Biochemist: The target is the chi subunit of bacterial DNA polymerase III: MSDITFYVLPTASQHERYVFTCKLIEKAYRTGVFCYVLTDDNAQSQRIDDLLWTFRAGSFIPHQIYVGEAPAIPQVLIGTLPPPKDWQNTVLNLSSNCTTANRVLEILDNSEATKATGRQRYRQYKDAGHELTTHKM

The starting antibody Fv, numbered sequentially along each chain, is: VH: QVQLQQSGPELVKPGASVKISCKASGYTFTKGLMNWVKQRPGQGLEWIGRIIMKPGVTNYSEKFKGKATLTADKSSSTAYMHLSSLTSVDSAVYFCARPAYDQTPTDPFSYWGQGTSVTVSS VL: DILLTQSPAILSVSPGERVSLSCRASQSLLLYLHWYQQRTNGSPRPLIKYASQLHSGIPSRFSGSGSGTDFTLNINSVESEDIADYFCQQGRYGPLTFGAGTKLELK

The predicted pose of the binder on its target:
């Protein structure tokens, strides 16, 4: 059973959705938590990776793209693969698929495509018996 | 073999400007990350700032805002640092430096240029 | 800005001695601290990354330990080629900062 939190943003901007994602990553990092960011494809992964380098002046959040070998040091991971063992505590889900972790953070913008797949995942999580919370931002 | 080749020594008068180059060879840029570091004689190292060529973002140490300007030419794999309004405290050796990969901001600087000596004398 | 305090400032040694160089941070760095060697008229050379990982090409007589705010560079048996300045650098927070260094010299 996962703790699933949906963040529903008022914007349809993909960029603003990804900036919000980076802010959540930073908040978790400041408490000692290294998130896994689950994406649909390499292009989405690269966009998050690039944004983490630049979204805040002087950002030095350790992060890299995950391609199947977990790094020796703690850092944020971004990828299309399932999170490795030590990254299953907090997963930020930008993908169109459901996932499992101790905490799953679902980040939705207001675009119709994102909302439609998000509603499908919400129902799947609920039907699987997960605990759901929604924050309309 | 990865190499960072810097431009040669500069002897300049107070108030002048200088532009130092750092040409990278032996690897393919991904983001084009380059850091710059100052070392005064008999003193430690000071981080000046970095440039990320894709998308052309710079970050500066507060001490060097208005003093240093970082630019790059991706087609020639060359990073530049412009130092303005030079005074005697700007006399130093300046290094370009980068991590082995453009993967993680916390990585050490694996590659260093040979250094460019700047001497400001009246 | 993160202050890194290195001690001692100067350390005089004979070949074969074991030495330890300290770096203390003003805030926790977790493990995001690196060590560099700089010989006279040379560029810095990475020795230890992430507190304890030996950088490629560095002899095994070098080692590092620590986490948080207290870090140590060890040279198990000093060789004459190890006469240099040694700097720690934190990679956790912008602006990146260096310690003032420890000069290792022969007795």
């Amino acid at each position: 059973m996962s703790d699933i939190t949906f963040y529903v943003l008022p914007t349809a901007s993909q960029h603003e959705r990804y900036v919000f994602t980076c802010k959540l990553i930073e908040k978790a990092y400041r408490t000692g938590v290294f998130c896994y960011v689950l994406t649909d494809d390499n292009a989405q992964s690269q966009r998050i990776d690039d944004l983490l380098w630049t979204f805040r002046a002087g950002s030095f959040i350790p992060h890299q793209i995950y391609v199947g070998e977990a790094p020796a040091i703690p850092q944020v991971l971004i990828g299309t693969l399932p999170p490795p063992k030590d990254w299953q505590n907090t997963v930020l889900n930008l993908s169109s698929n459901c996932t499992t972790a101790n905490r799953v953070l679902e980040i939705l913008d207001n675009s119709e495509a994102t909302k439609a797949t998000g509603r499908q995942r919400y129902r799947q999580y609920k039907d699987a018996g997960h605990e759901l919370t929604t924050h309309k931002m | 073999q990865v190499q960072l080749q810097q431009s040669g020594p500069e002897l300049v008068k107070p108030g002048a400007s200088v532009k130092i180059s750092c040409k990278a060879s032996g690897y393919t840029f991904t983001k084009g990350l380059m850091n710059w570091v100052k070392q005064r004689p008999g003193q430690g190292l000071e981080w000046i700032g970095r440039i990320i060529m894709k998308p052309g973002v710079t970050n500066y140490s507060e001490k060097f805002k208005g003093k240093a300007t970082l630019t790059a030419d991706k087609s020639s794999s060359t990073a530049y640092m412009h130092l303005s309004s030079l005074t005697s405290v700007d006399s130093a050796v300046y290094f370009c430096a980068r991590p082995a990969y453009d993967q993680t901001p916390t990585d050490p600087f694996s590659y260093w240029g040979q250094g460019t000596s700047v001497t400001v004398s009246s | 800005d993160i202050l890194l305090t290195q001690s001692p400032a100067i350390l005089s040694v004979s070949p074969g001695e074991r030495v330890s160089l300290s770096c203390r941070a003003s805030q926790s760095l977790l493990l995001y601290l690196h060590w560099y060697q700089q010989r006279t008229n040379g560029s810095p050379r990475p020795l230890i990354k992430y507190a304890s990982q030996l950088h490629s090409g560095i002899p095994s007589r070098f080692s590092g330990s620590g986490s948080g705010t207290d870090f140590t560079l060890n040279i198990n048996s000093v060789e004459s080629e190890d006469i240099a300045d040694y700097f720690c650098q934190q990679g956790r927070y912008g602006p990146l900062t260096f310690g003032a260094g420890t000069k290792l010299e022969l007795k």

Structural biologist: Every structure here is predicted, and each verdict on binding is computed from those models rather than measured.

Biochemist: In the first trial, which way, if any, does L:G94->L move binding?

Structural biologist: Sharply downward, by prediction, so the starting design remains our template, the best so far. L:G94 in CDR-L3 only grazes the target's G58 and F60. With leucine there is no reliable pose, so the cause is unclear.

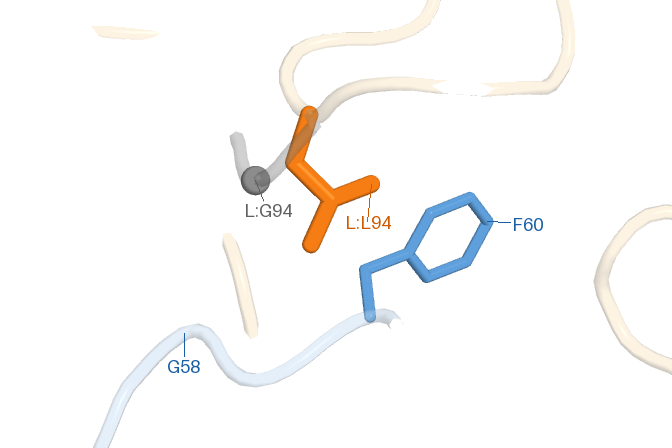
L:G94->L beside the target's G58 and F60, with the old side chain gray, the new one orange and target residues blue. Dashes in these pictures mark polar contacts in a single prediction; a bond that most other predictions lack is treated as absent in the text.

Biochemist: Does L:Y93->Q + L:G94->L lose or gain affinity?

Structural biologist: It loses predicted affinity and is set aside. L:Y93 brushes the target's R30 and F60, glutamine only F60. L:L94 and H:T106 now rest against F60, but H:W47 leaves it and L:L31 leaves P74. The loss is milder than with leucine alone, so glutamine may help accommodate it.

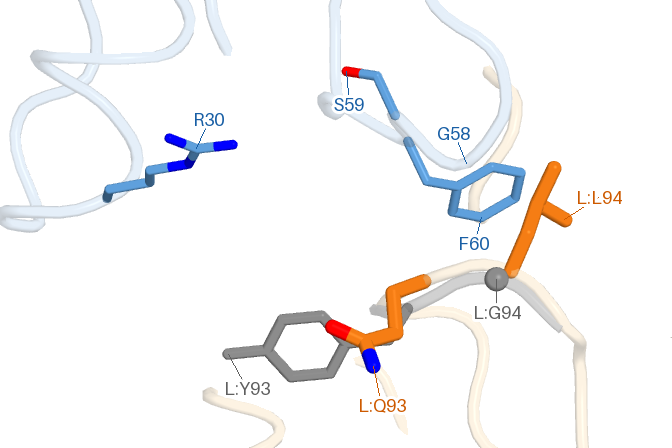
L:Y93->Q + L:G94->L near the target's R30, G58 and F60.

Biochemist: Is L:L30->A + L:Y50->K a stronger or weaker binder than the template?

Structural biologist: Much weaker in the prediction, with no dependable pose. In the template, L:L30 in CDR-L1 skims the target's F34, and L:Y50 in CDR-L2 lies against I73. A shorter side chain and a charge may both suit these nonpolar partners poorly.

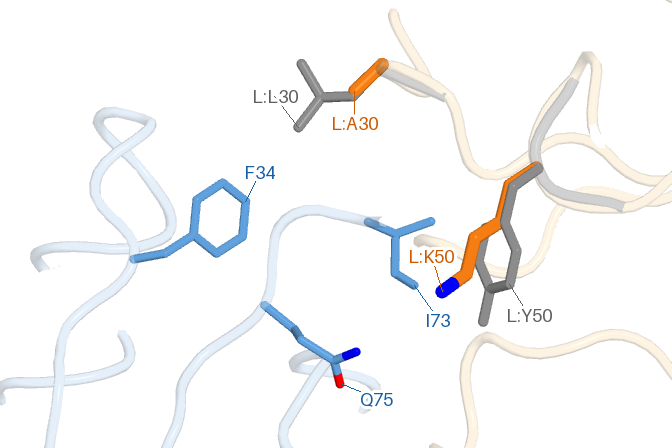
L:L30->A + L:Y50->K overlaid on the template's pose, near the target's F34 and I73.

Biochemist: Could L:Y93->V + L:G94->F boost binding?

Structural biologist: No, it is expected to reduce binding greatly. Both original residues sit at the edge of the target's F60. Phenylalanine could in principle stack there, but the variant finds no convincing placement, leaving the loss unexplained.

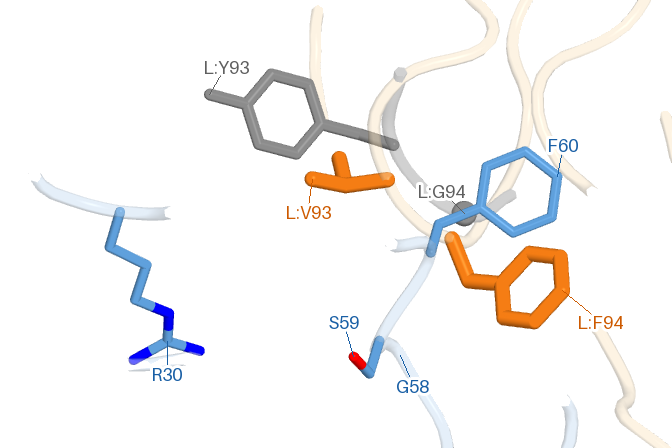
L:Y93->V + L:G94->F near the target's R30, G58 and F60.

Biochemist: Where does H:P105->S + L:Y32->E take binding?

Structural biologist: Far downward in the model, without a trustworthy pose. H:P105 in CDR-H3 nestles among the target's W53, F60, I61 and H63, while L:Y32 covers P62 and hydrogen-bonds to the P74 backbone. Trading both rings for polar groups probably sacrifices that fit, though either replacement could be responsible.

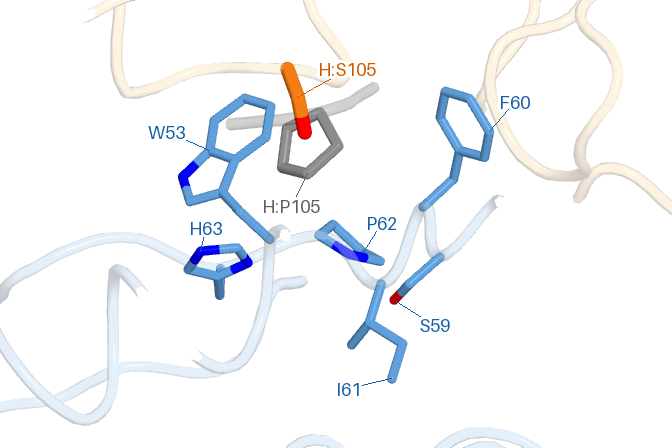
H:P105->S overlaid on the template's pose, among the target's W53, F60, I61 and H63.

Biochemist: Is affinity lost or gained with H:T104->S + L:R92->A + L:Y93->Q?

Structural biologist: A great deal is gained, by prediction, and this becomes the template. Serine gives up threonine's packing on the target's P62 but keeps the hydrogen bonds to Q75 and the H63 backbone. L:A92 loses arginine's hydrogen bond to Y29, and L:Q93 just reaches F60. Nearby, H:T106 gains a hydrogen bond to Q75, H:Q103 meets Q64, and L:Y32 takes over packing on P74 from L:L31. Smaller side chains may let the loops settle better, but no single replacement can be credited.

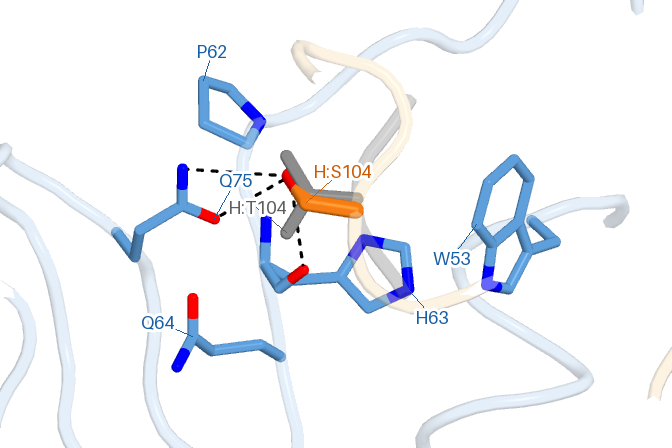
H:T104->S beside the target's P62, H63 and Q75.

Biochemist: Which describes H:K31->W, stronger or weaker?

Structural biologist: Far weaker, as computed. H:K31 in CDR-H1 forms salt bridges with D49 and D50 on a target helix and lies along W53. Tryptophan holds no lasting contact, which suggests this acidic spot wants a positive charge more than a large ring.

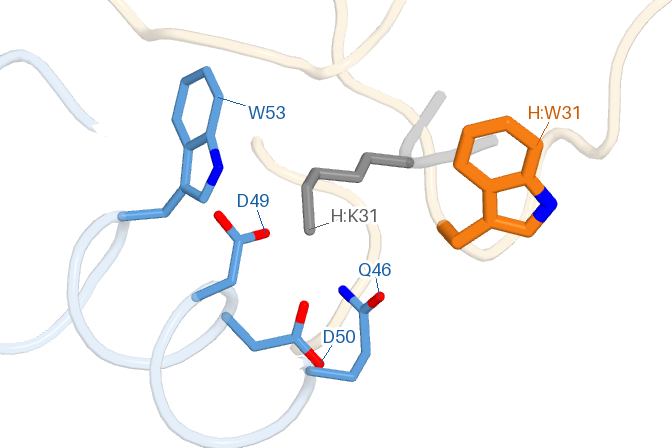
H:K31->W near the target's D49, D50 and W53.

Biochemist: Might H:D102->E + H:P105->G + L:L31->F improve binding?

Structural biologist: No, predicted binding falls steeply, and the pose is uncertain. In the template, H:D102 grazes the target's W53, H:P105 fits against W53, F60 and H63, and L:L31 leans on I73. Glycine would remove proline's packing and rigidity, a plausible cause that these combined replacements cannot isolate.

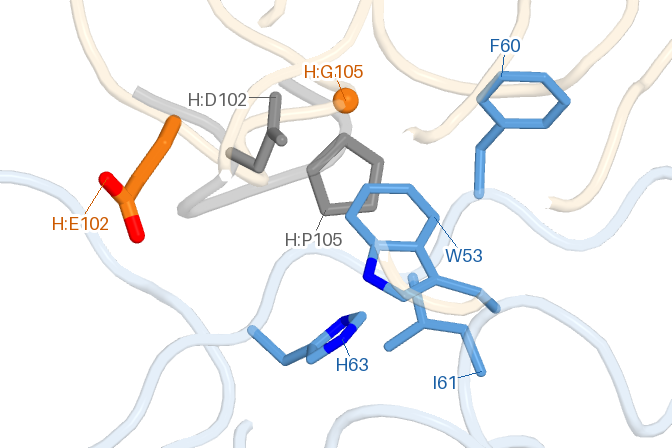
H:D102->E + H:P105->G near the target's W53, F60 and H63.

Biochemist: Does L:A92->G shift binding in either direction?

Structural biologist: Upward, the prediction says, and it joins the template. Alanine and glycine both make only glancing contact with the target's Y29 and F60, so contacts don't explain the gain. Glycine may allow CDR-L3 a more comfortable backbone shape.

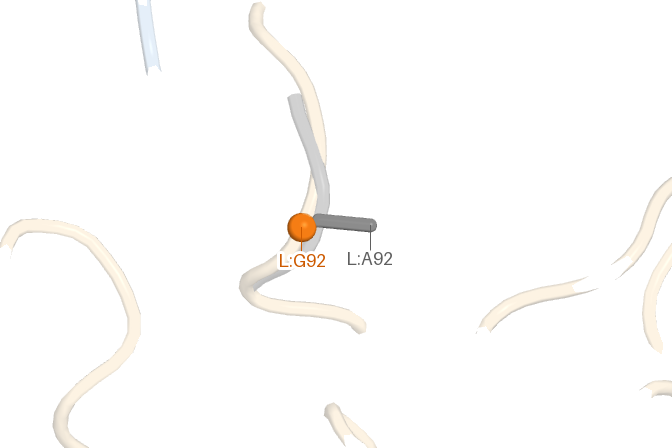
L:A92->G, with no target residue close enough to be drawn.

Biochemist: Does H:S104->L gain or lose affinity?

Structural biologist: It loses heavily in the model. Leucine presses against the target's Q75 but cannot make serine's hydrogen bonds to Q75 and the H63 backbone. H:T106 also loses its bond to Q75, and H:K31 its salt bridge to D50, despite new light-chain contacts with Y29 and P74. The site seems to want a small hydroxyl side chain.

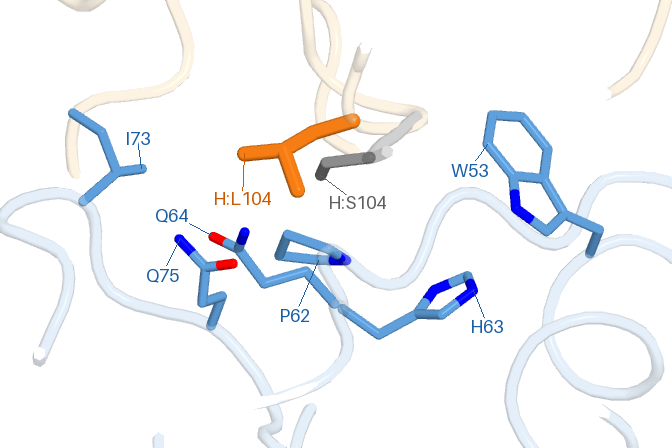
H:S104->L beside the target's H63, Q64 and Q75.

Biochemist: Would you call H:K31->P + H:L33->G stronger or weaker?

Structural biologist: Much weaker, by computation. Proline still touches the target's W53 but has no charge for D49 and D50, and glycine gives up H:L33's packing on W53. This fits the earlier case for lysine, although the missing leucine may matter too.

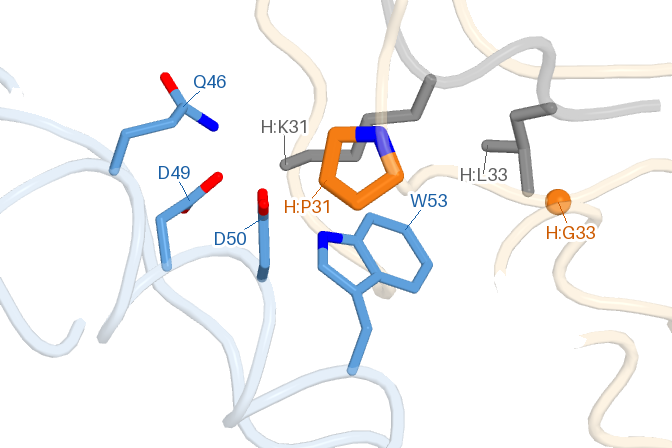
H:K31->P + H:L33->G near the target's D49, D50 and W53.

Biochemist: Could H:I52->T + L:Y50->L strengthen binding?

Structural biologist: No, a large drop is predicted, with no credible pose. H:I52 in CDR-H2 normally sits against the target's W53, and L:Y50 against I73. Both replacements shrink the nonpolar surface on offer, which may loosen the grip on those patches.

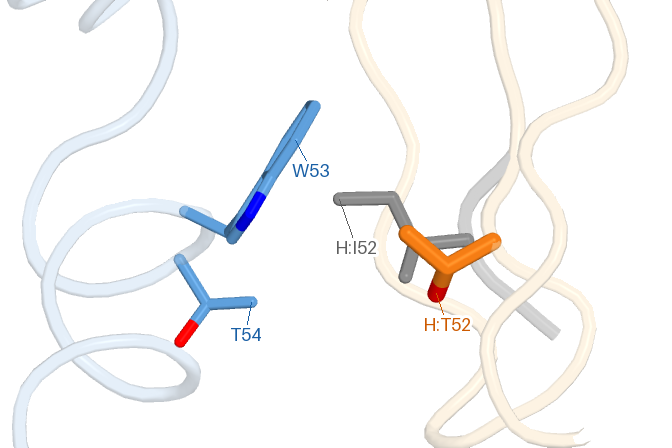
H:I52->T overlaid on the template's pose, beside the target's W53 and T54.

Biochemist: Which way does H:P55->A + L:G94->L move binding?

Structural biologist: Upward in the prediction, and both are carried forward. In CDR-H2, alanine only skims the target's T54, where proline packed. L:L94 sits against F60, which glycine hardly reached, and H:T106 joins it. H:W47 and H:R50 withdraw from F60, and H:R50 loses its hydrogen bond to the S59 backbone. Since this leucine accompanied losses earlier, any benefit probably depends on its surroundings, now including L:G92, or the gain may come from H:A55.

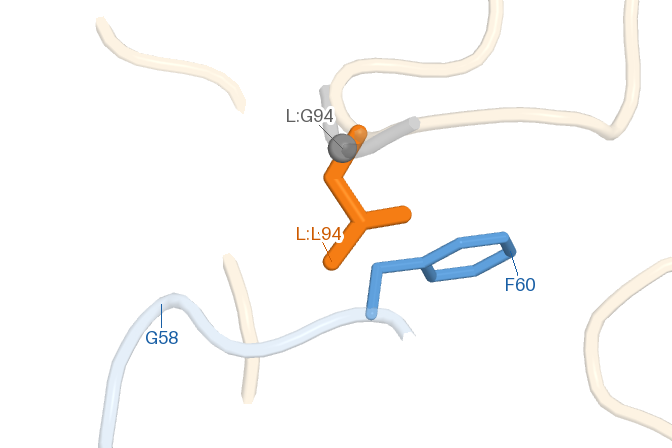
L:G94->L beside the target's G58 and F60.

Biochemist: Does L:L31->F + L:Y32->F lose or gain affinity?

Structural biologist: It loses a lot of predicted affinity, and no pose is secure. In the template, L:L31 touches the target's I73, while L:Y32 spans P62 and P74 and hydrogen-bonds to the P74 backbone. Phenylalanine lacks the hydroxyl for that bond, and a ring at L:31 may crowd the loop. Either could contribute.

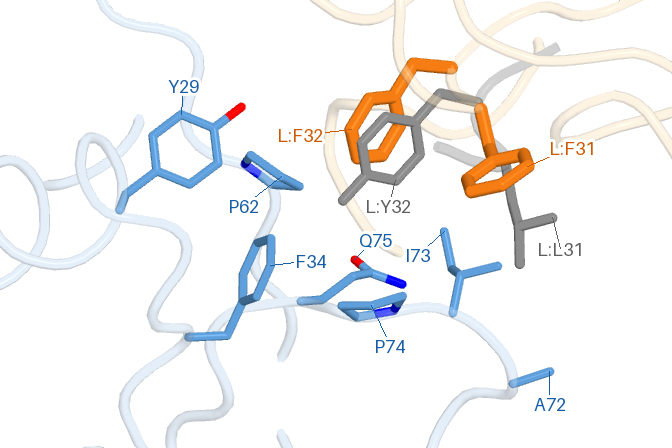
L:L31->F + L:Y32->F near the target's P62, I73 and P74.

Biochemist: Which design comes out best overall?

Structural biologist: The one carrying H:P55->A + H:T104->S + L:R92->G + L:Y93->Q + L:G94->L. It has a confidently modelled interface and far better predicted binding than the start: VH: QVQLQQSGPELVKPGASVKISCKASGYTFTKGLMNWVKQRPGQGLEWIGRIIMKAGVTNYSEKFKGKATLTADKSSSTAYMHLSSLTSVDSAVYFCARPAYDQSPTDPFSYWGQGTSVTVSS VL: DILLTQSPAILSVSPGERVSLSCRASQSLLLYLHWYQQRTNGSPRPLIKYASQLHSGIPSRFSGSGSGTDFTLNINSVESEDIADYFCQQGGQLPLTFGAGTKLELK

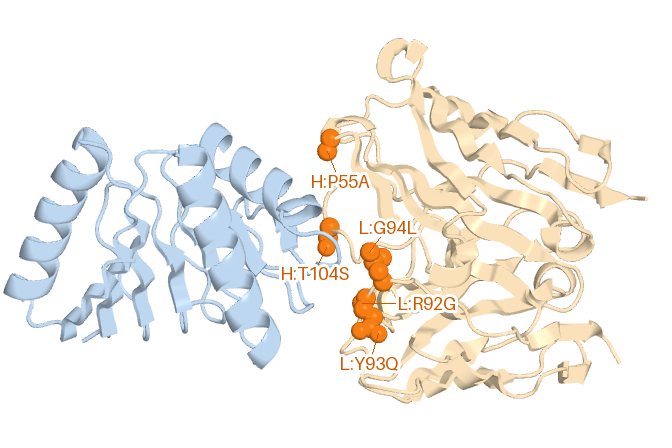
The whole final complex, with the target pale blue, the binder pale orange and side chains that differ from the start as orange spheres.

Biochemist: So what does this target want from a binder?

Structural biologist: The predictions favor a positive charge at H:31 facing the target's D49 and D50, and close packing around W53 from H:L33, H:R50, H:I52 and H:P105. They favor small hydroxyl side chains at H:104 and H:106 for Q75, with H:S104 also bonding to the H63 backbone. The target's nonpolar loops suit L:Y32 at P62 and P74, and L:L31 and L:Y50 at I73. Glycine is preferred at L:92, while leucine at L:94 can cover F60 in a suitable setting.

They argue against removing the H:K31 charge or putting a bulky hydrophobic residue at H:104. Replacing H:P105, L:L31, L:Y32 or L:Y50 also looks risky, though those positions change only in combination with others.